The target is the bacterial transcription elongation factor GreB.

Target sequence: MSDDEDDDEGPPGLPAGTPFYMTPAGQAELVAELRRLWSEERPKVVEVVSWAAGLGDRSENADYQYGKRRLREIDRRVRFLRKRLERVQVVDPARTPKRDQVFFGATVTYARADDTEVTVTIVGVDEADSARHRISWVSPVARALLGARVGDLRRLRMPQGAEEIEVLAIAYPEP

Starting minibinder sequence: MSAEERLEALVRELYAAWGEARDSVDASTAARYRAIVAAVRRGEYGPSLESFERRVRRLLRHLRGR

The predicted pose of the binder on its target:
Amino acid sequence: MSDDEDDDEGPPGLPAGTPFYMTPAGQAELVAELRRLWSEERPKVVEVVSWAAGLGDRSENADYQYGKRRLREIDRRVRFLRKRLERVQVVDPARTPKRDQVFFGATVTYARADDTEVTVTIVGVDEADSARHRISWVSPVARALLGARVGDLRRLRMPQGAEEIEVLAIAYPEP
Amino acid sequence: MSAEERLEALVRELYAAWGEARDSVDASTAARYRAIVAAVRRGEYGPSLESFERRVRRLLRHLRGR
């Protein structure tokens, strides 16, 4: 039995009970995914499986086998989304009171020791997306940046070593 | 030249570049400058002069490369 019996116990690497912070946009994306899977995709797959089940030889029917696998995938994802959405705490970055400090939802530009500039947005664990430069608030980079002001030097600790970084800019959505 | 003398020279270059650019910088650039000035005033350069020197050089290049 895996240790993953309750996948909503808390963000990875933090104590149980730690909140699942999420932006309003992130919540809306999960709600939209849940609605699409449950109301749109699942009914279509059920129809295919039901039709294929009536053909008599299920072991050789690719539509039946694919459909059953897809239903399991959808149901697993829907169960996860329902549980996660009940547990999130929505934090709106546009309402951040101290906008001169790095908090959840900030977009931060920082300089590495080699002068490479990096821009990231600190988001919830369910919203992380390296292609869009969204990092989880619990990641090593986010932990190095949280609480910082523009001009601060912070120590980024990675498995391969430590590096000093400088906060160059902090931005939040307009209220 | 010692590390301290090099830093002093760089800070003087920064002050001059600031005087030429300050009317055209954004709020973040101004905040970076103020942080460096405050650190110099207090003699608090952080964990190493090398790190502080990089901080100063970074801002100087930004002000000149705009």

Every structure here, and every gain, loss or tie in binding, is a computational estimate rather than a measurement.

## Candidate 1: positions 28 and 58

The binder gets tryptophan in place of Ser28 and tyrosine in place of Arg58. Ser28, on helix 2, rests against the target's Ala169. Arg58, on helix 3, lies against GreB's Ala111 and Leu168, hydrogen-bonds to its Arg112 backbone and forms salt bridges with its Asp115 and Glu166.

In the prediction, the pair seems to hurt binding badly, and both are dropped. No reliable bound arrangement emerges. Lost salt bridges or added bulk could each be responsible.

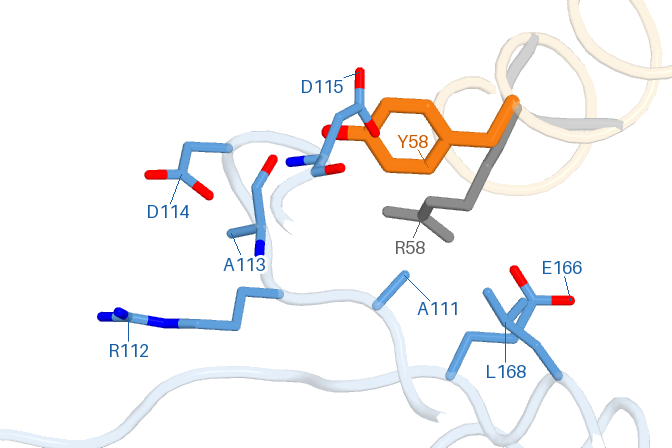
Tyrosine (orange) in place of Arg58 (gray), laid onto the parent's pose, with target residues in blue, including Asp115 and Glu166. Dashes in these pictures mark polar contacts in a single prediction; the text goes by what most predictions agree on, which may be fewer bonds.

## Candidate 2: positions 17 and 28

This candidate has valine in place of Ala17, a helix 1 residue with no lasting target contact, and glutamine in place of Ser28, which touches GreB's Ala169.

Our model suggests that the combination enhances recognition of the target, and it becomes the parent sequence. Val17 stays out of the interface, while Gln28 meets the target's Val150 and Ala169 and hydrogen-bonds to its Ile170 backbone. Elsewhere, binder Ala35 reaches target Gly151 and binder Arg54 bonds to the target's Ala113 backbone, though Arg58 loses its backbone bond. Glutamine's longer polar reach is a plausible explanation, but neither substitution is tested alone.

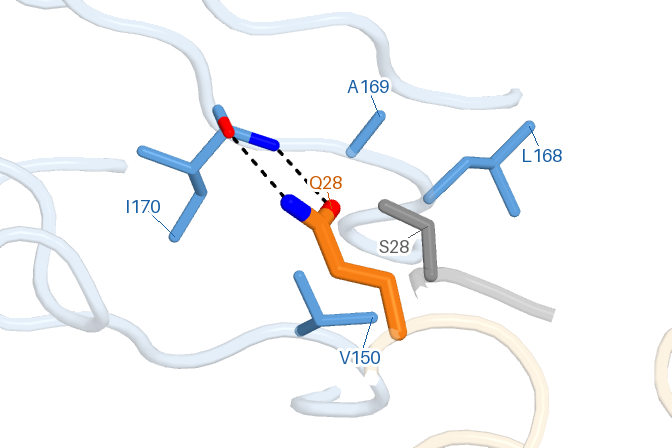
Glutamine in place of Ser28, with target Val150, Leu168, Ala169 and Ile170.

## Candidate 3: position 58

Asparagine goes in place of Arg58, which spans the target's Ala111 and Leu168 and pairs with its Asp115 and Glu166.

Predicted affinity for the target weakens sharply, so the parent sequence stands. The model cannot place the binder with confidence. A short, neutral side chain presumably cannot link those acidic residues.

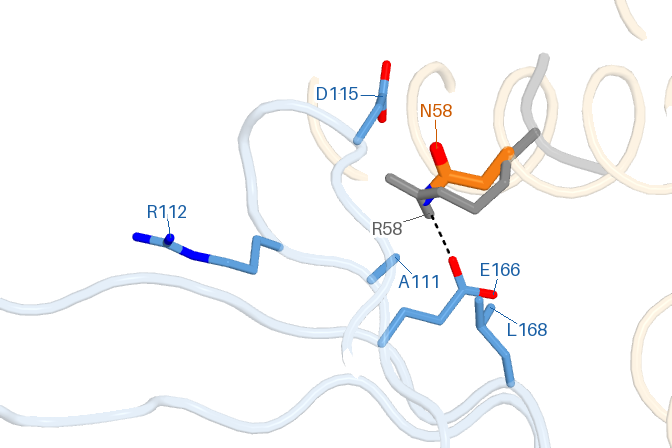
Asparagine in place of Arg58, near target Ala111, Asp115, Glu166 and Leu168.

## Candidate 4: position 32

Helix 2 receives valine in place of Arg32. The arginine leans on GreB's Val150 and Leu168 and forms a salt bridge with its Glu166.

Basically, valine pushes computed binding far downward, and it is not kept. The complex has no dependable geometry. Valine is hydrophobic, but it lacks arginine's reach and charge, and either may matter here.

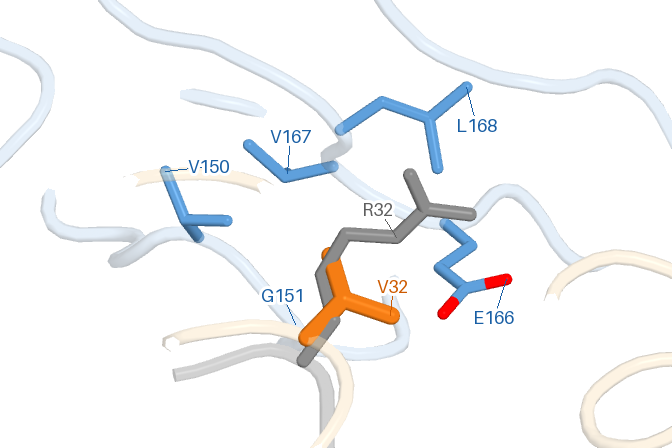
Valine in place of Arg32, near target Val150, Glu166 and Leu168.

## Candidate 5: position 61

Here the binder has threonine in place of Arg61, a helix 3 residue that forms a salt bridge with the target's Asp115.

By the model's estimate, this probably impairs binding, and arginine stays. Thr61 makes no persistent contact with GreB, so the missing charge pair is the likely cost.

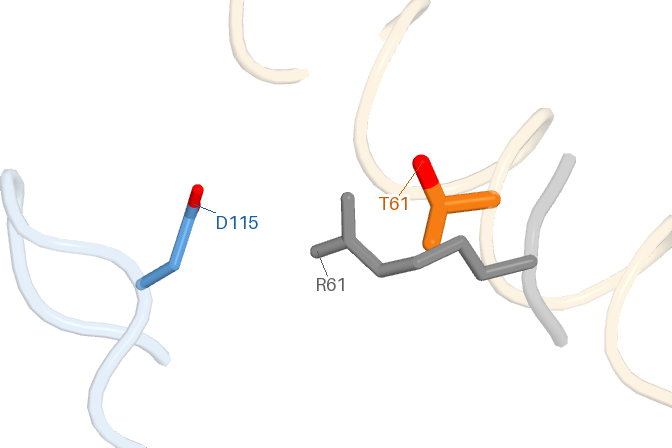
Threonine in place of Arg61, with target Asp115.

## Candidate 6: position 32

Now glutamine appears in place of Arg32, whose target partners are Val150, Leu168 and the acidic Glu166.

Once glutamine is introduced, the design is predicted to become a much weaker binder, leaving the parent sequence unchanged. No convincing docking is found. Glutamine is longer than valine and can donate hydrogen bonds, which suggests that polarity cannot make up for arginine's full length and charge.

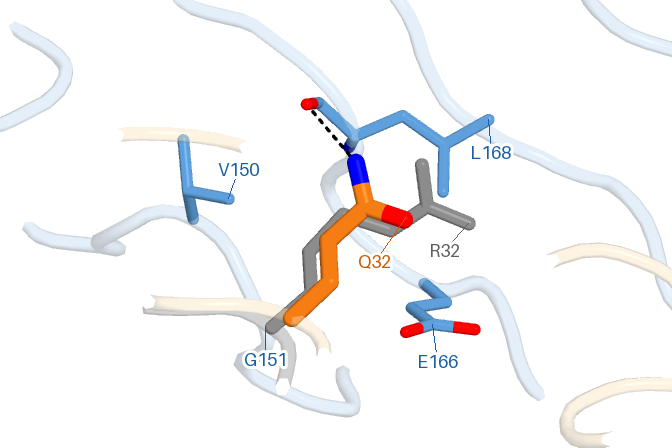
Glutamine in place of Arg32, with target Val150, Gly151, Glu166 and Leu168.

## Candidate 7: positions 3 and 35

The substitutions are glutamate in place of Ala3, outside the interface on helix 1, and arginine in place of Ala35, which sits on helix 2 against the target's Gly151.

Together they seem to hurt modelled binding, and neither is carried forward. Glu3 finds no steady partner. Arg35 hydrogen-bonds to GreB's Val150 backbone and pairs with its Asp152, but binder Ala31 loses target Val150, and binder Arg55 loses its salt bridge to target Glu166. The larger residue may displace its neighbors, although an effect of Glu3 cannot be excluded.

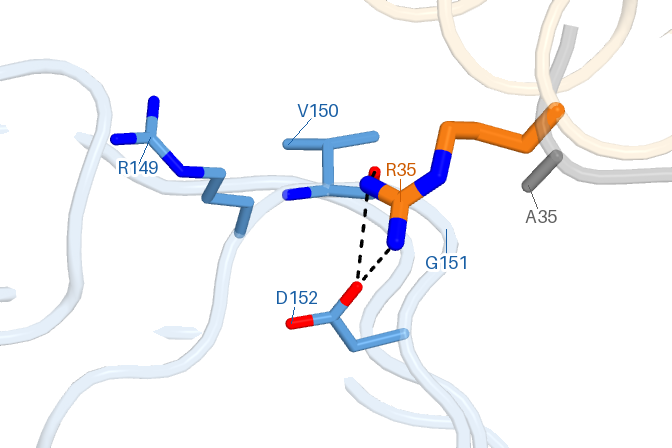
Arginine in place of Ala35, with target Arg149, Val150, Gly151 and Asp152.

## Candidate 8: position 54

Helix 3 takes tryptophan in place of Arg54, which hydrogen-bonds to the backbone of Ala113 in a target loop.

Our model suggests that tryptophan greatly hinders recognition of the target, so Arg54 remains. Trp54 lies against GreB's Asp115, and the backbone bond is gone. A bulky ring is probably a poor substitute for a flexible, positive donor beside this acidic patch.

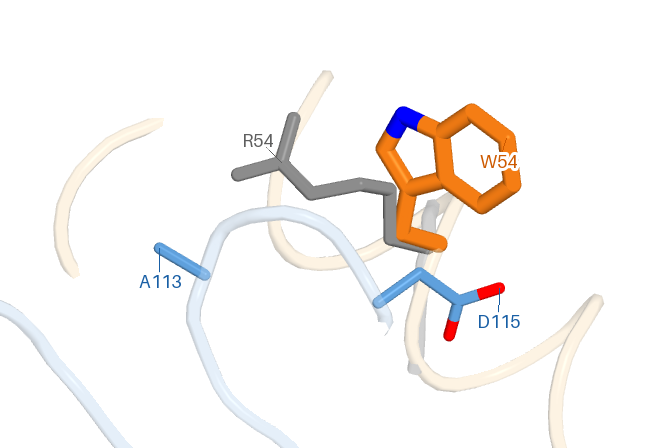
Tryptophan in place of Arg54, with target Ala113 and Asp115.

## Candidate 9: position 58

Methionine stands in place of Arg58, which combines nonpolar contact at GreB's Ala111 and Leu168 with salt bridges to its Asp115 and Glu166.

Expected affinity for the target falls steeply, and the substitution is discarded. The binder's placement becomes uncertain. Methionine resembles arginine's long, flexible stem, so the charged tip appears to be the missing ingredient.

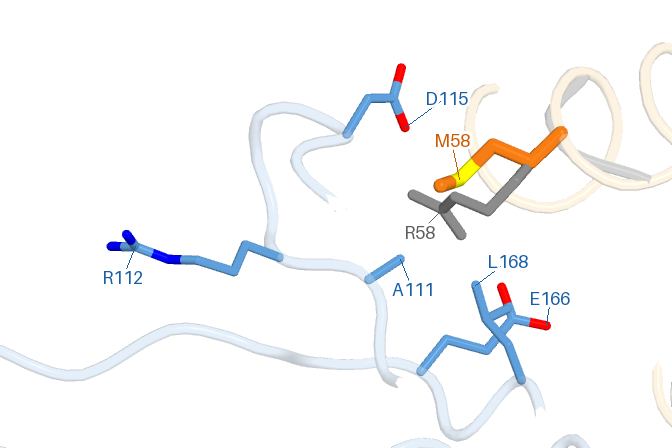
Methionine in place of Arg58, laid onto the parent's pose near target Ala111, Asp115, Glu166 and Leu168.

## Candidate 10: position 29

This candidate carries isoleucine in place of Thr29, a helix 2 residue without a regular partner on the target.

Basically, isoleucine pushes predicted binding upward, and it joins the parent sequence. Ile29 has no regular partner either, but binder His62 gains a hydrogen bond to target Glu117. The contacts at position 29 do not explain the gain, which may come from a shift in how the helices sit.

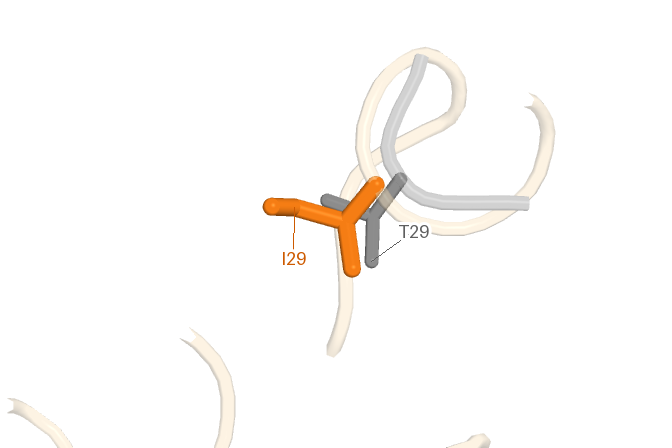
Isoleucine in place of Thr29, with no target residue close enough to draw.

## Candidate 11: positions 31 and 47

The binder gets tyrosine in place of Ala31, which touches target Val150 from helix 2, and arginine in place of Pro47, a loop residue resting on target Glu164.

The pair probably impairs binding, according to the prediction, and is set aside. Tyr31 still touches Val150, while Arg47 brings its positive charge near GreB's Arg155. Binder Ser51 gains a hydrogen bond to Glu164, but binder Arg32, Ala35 and Arg54 lose their respective contacts with target Leu168, Gly151 and Ala113. Charge repulsion, tyrosine's bulk or both could be unsettling the fit.

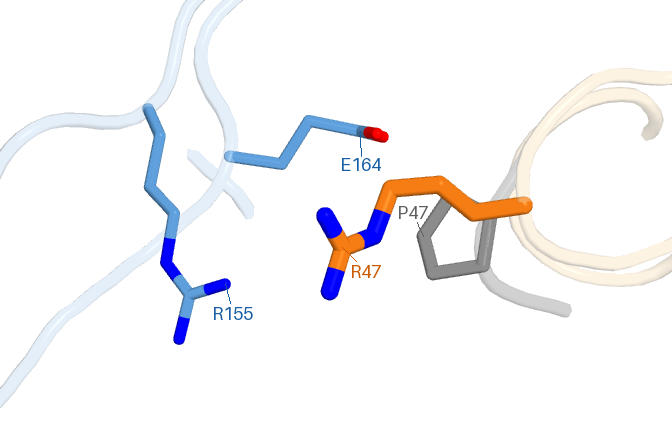
Arginine in place of Pro47, with target Arg155 and Glu164.

## Candidate 12: positions 28 and 62

Next come alanine in place of Gln28 and lysine in place of His62. The glutamine contacts GreB's Val150, Ala169 and Ile170 backbone, and the histidine, on helix 3, hydrogen-bonds to its Glu117.

Once both are introduced, the design is expected to bind more weakly, so the parent sequence holds. Ala28 only grazes target Val150, Leu168 and Ala169, and Lys62 has no stable contact. Binder Ser51 meets target Glu164, but binder Arg54 loses its backbone bond, Arg55 its salt bridge and Arg58 its contact with Leu168. Each substitution removes a hydrogen bond, so both may contribute.

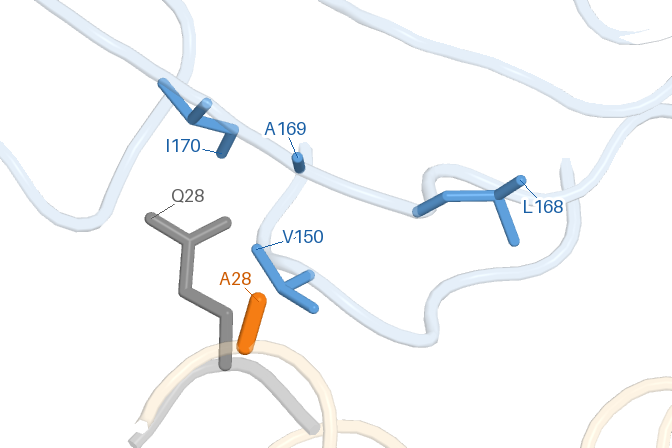
Alanine in place of Gln28, with target Val150, Leu168, Ala169 and Ile170.

## Candidate 13: position 47

The binder's loop takes aspartate in place of Pro47, which lies against the target's Glu164.

Aspartate seems to help computed binding and enters the parent sequence. Asp47 forms a salt bridge with GreB's Arg155, keeps touching Glu164 and hydrogen-bonds to it through the binder's backbone. These gains apparently outweigh having two acids close together. That reading also fits the poorer candidate with arginine here.

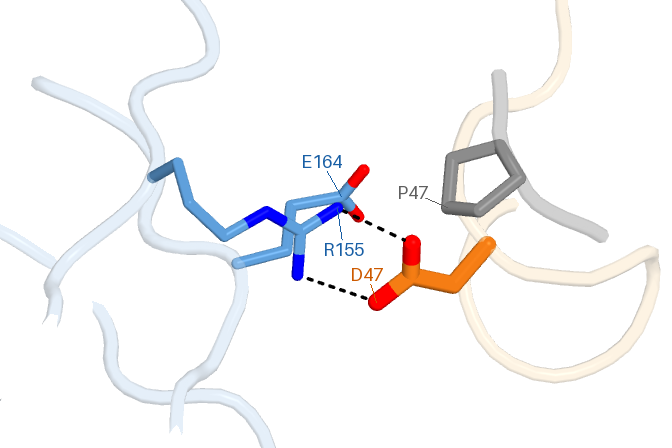
Aspartate in place of Pro47, with target Arg155 and Glu164.

## Candidate 14: positions 55 and 58

Helix 3 has threonine in place of Arg55 and lysine in place of Arg58. Arg55 hydrogen-bonds to the target's Gly151 backbone, lies along its Leu153 and Glu166, and pairs with the latter's charge. Arg58 bridges target Asp115 and Glu166.

Our model suggests that this combination severely hinders recognition of the target, and both arginines stay. No trustworthy complex results. Lysine's positive charge is not enough to rescue the pair, but the two effects cannot be separated.

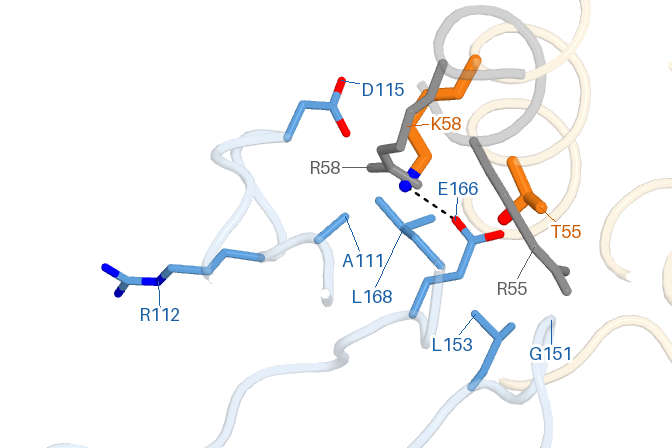
Threonine in place of Arg55 and lysine in place of Arg58, near target Asp115, Gly151, Leu153 and Glu166.

## Candidate 15: position 28

Leucine goes in place of Gln28, which nestles against GreB's Val150 and Ala169 and bonds to its Ile170 backbone.

Modelled affinity for the target drops a long way, so glutamine is retained. The binder no longer settles into a clear position. Leucine is similar in size but branched and nonpolar, which points to glutamine's shape or hydrogen-bonding amide as the useful feature.

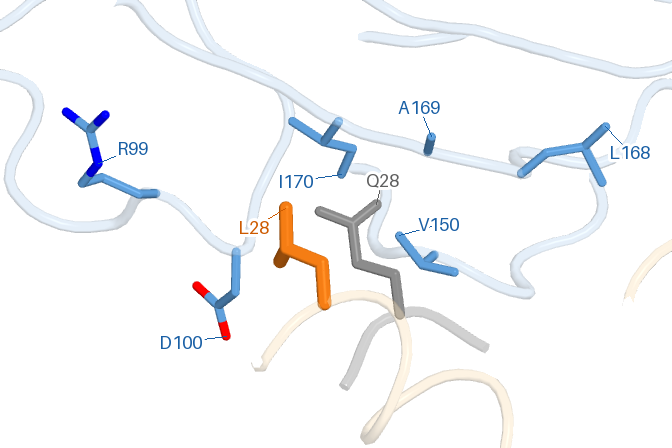
Leucine in place of Gln28, near target Val150, Ala169 and Ile170.

## Candidate 16: position 23

This candidate has glycine in place of Asp23, a binder loop residue with no sustained target contact.

Basically, glycine leaves predicted binding about where it was, and the parent sequence keeps Asp23. Gly23 does not engage GreB either, which probably explains the tolerance.

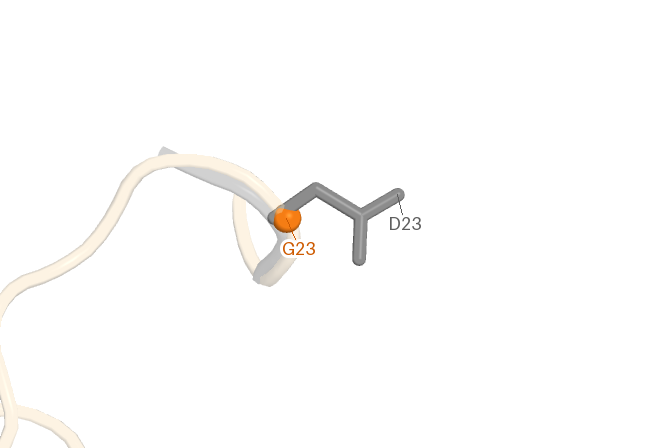
Glycine in place of Asp23, with no target residue near enough to show.

## Candidate 17: positions 32 and 51

The binder receives tryptophan in place of Arg32 and threonine in place of Ser51. In the current parent, Arg32 rests on target Val150 and Leu168 without its earlier salt bridge, and Ser51, on helix 3, just brushes target Glu164.

The prediction is that this probably impairs binding heavily, and neither substitution is kept. Trp32 retains both nonpolar contacts and hydrogen-bonds to target Glu166, while Thr51 still only brushes Glu164. Binder Gln28 gains packing against target Ile170, and binder Ala31 loses Val150. These contacts do not explain so large a drop, though lost charge or ring bulk might.

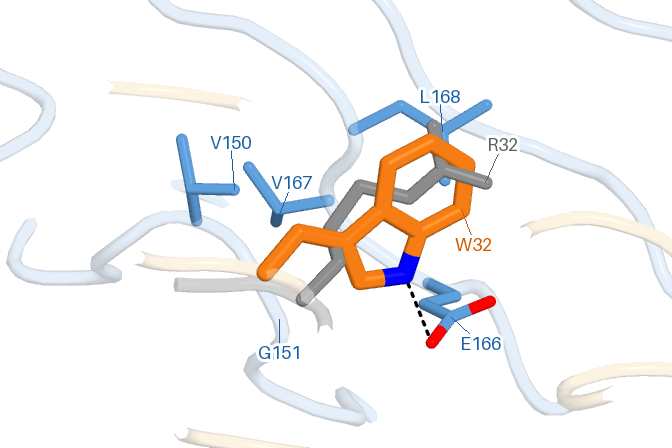
Tryptophan in place of Arg32, near target Val150, Glu166 and Leu168.

## What GreB wants from a binder

The best design overall is candidate 13: MSAEERLEALVRELYAVWGEARDSVDAQIAARYRAIVAAVRRGEYGDSLESFERRVRRLLRHLRGR

It carries Val17, Gln28, Ile29 and Asp47, has a confidently modelled interface, and is predicted to bind far better than the starting design.

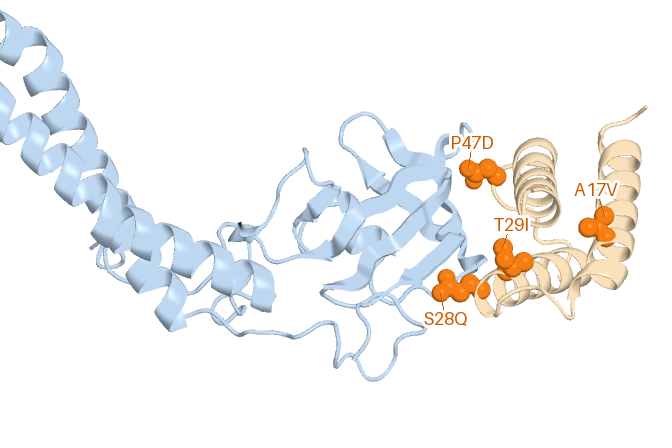
The whole final complex, with the target pale blue, the binder pale orange and side chains that differ from the start as orange spheres.

The predictions favor a binder that lays arginines across GreB's strands, where acidic and nonpolar residues sit side by side. On helix 3, Arg58 pairs with target Asp115 and Glu166, Arg61 adds a bridge to Asp115, and Arg54 bonds to the target's Ala113 backbone. On helix 2, Arg32 covers target Val150 and Leu168. Binder Arg55 and His62 also make polar contacts, though they are only changed alongside other residues.

Around this core, the model prefers a polar glutamine at binder position 28, reaching the target's Ile170 backbone, and an acid at position 47, facing its Arg155. Isoleucine at binder position 29 is favored without any steady contact. Small residues appear to suit positions 31 and 35, on the evidence of paired substitutions.

The predictions argue against trading the interface arginines for neutral side chains and against leucine at position 28. More tentatively, they disfavor a positive charge beside the target's Arg155 and extra bulk against its Val150 and Gly151, even when that bulk brings new contacts.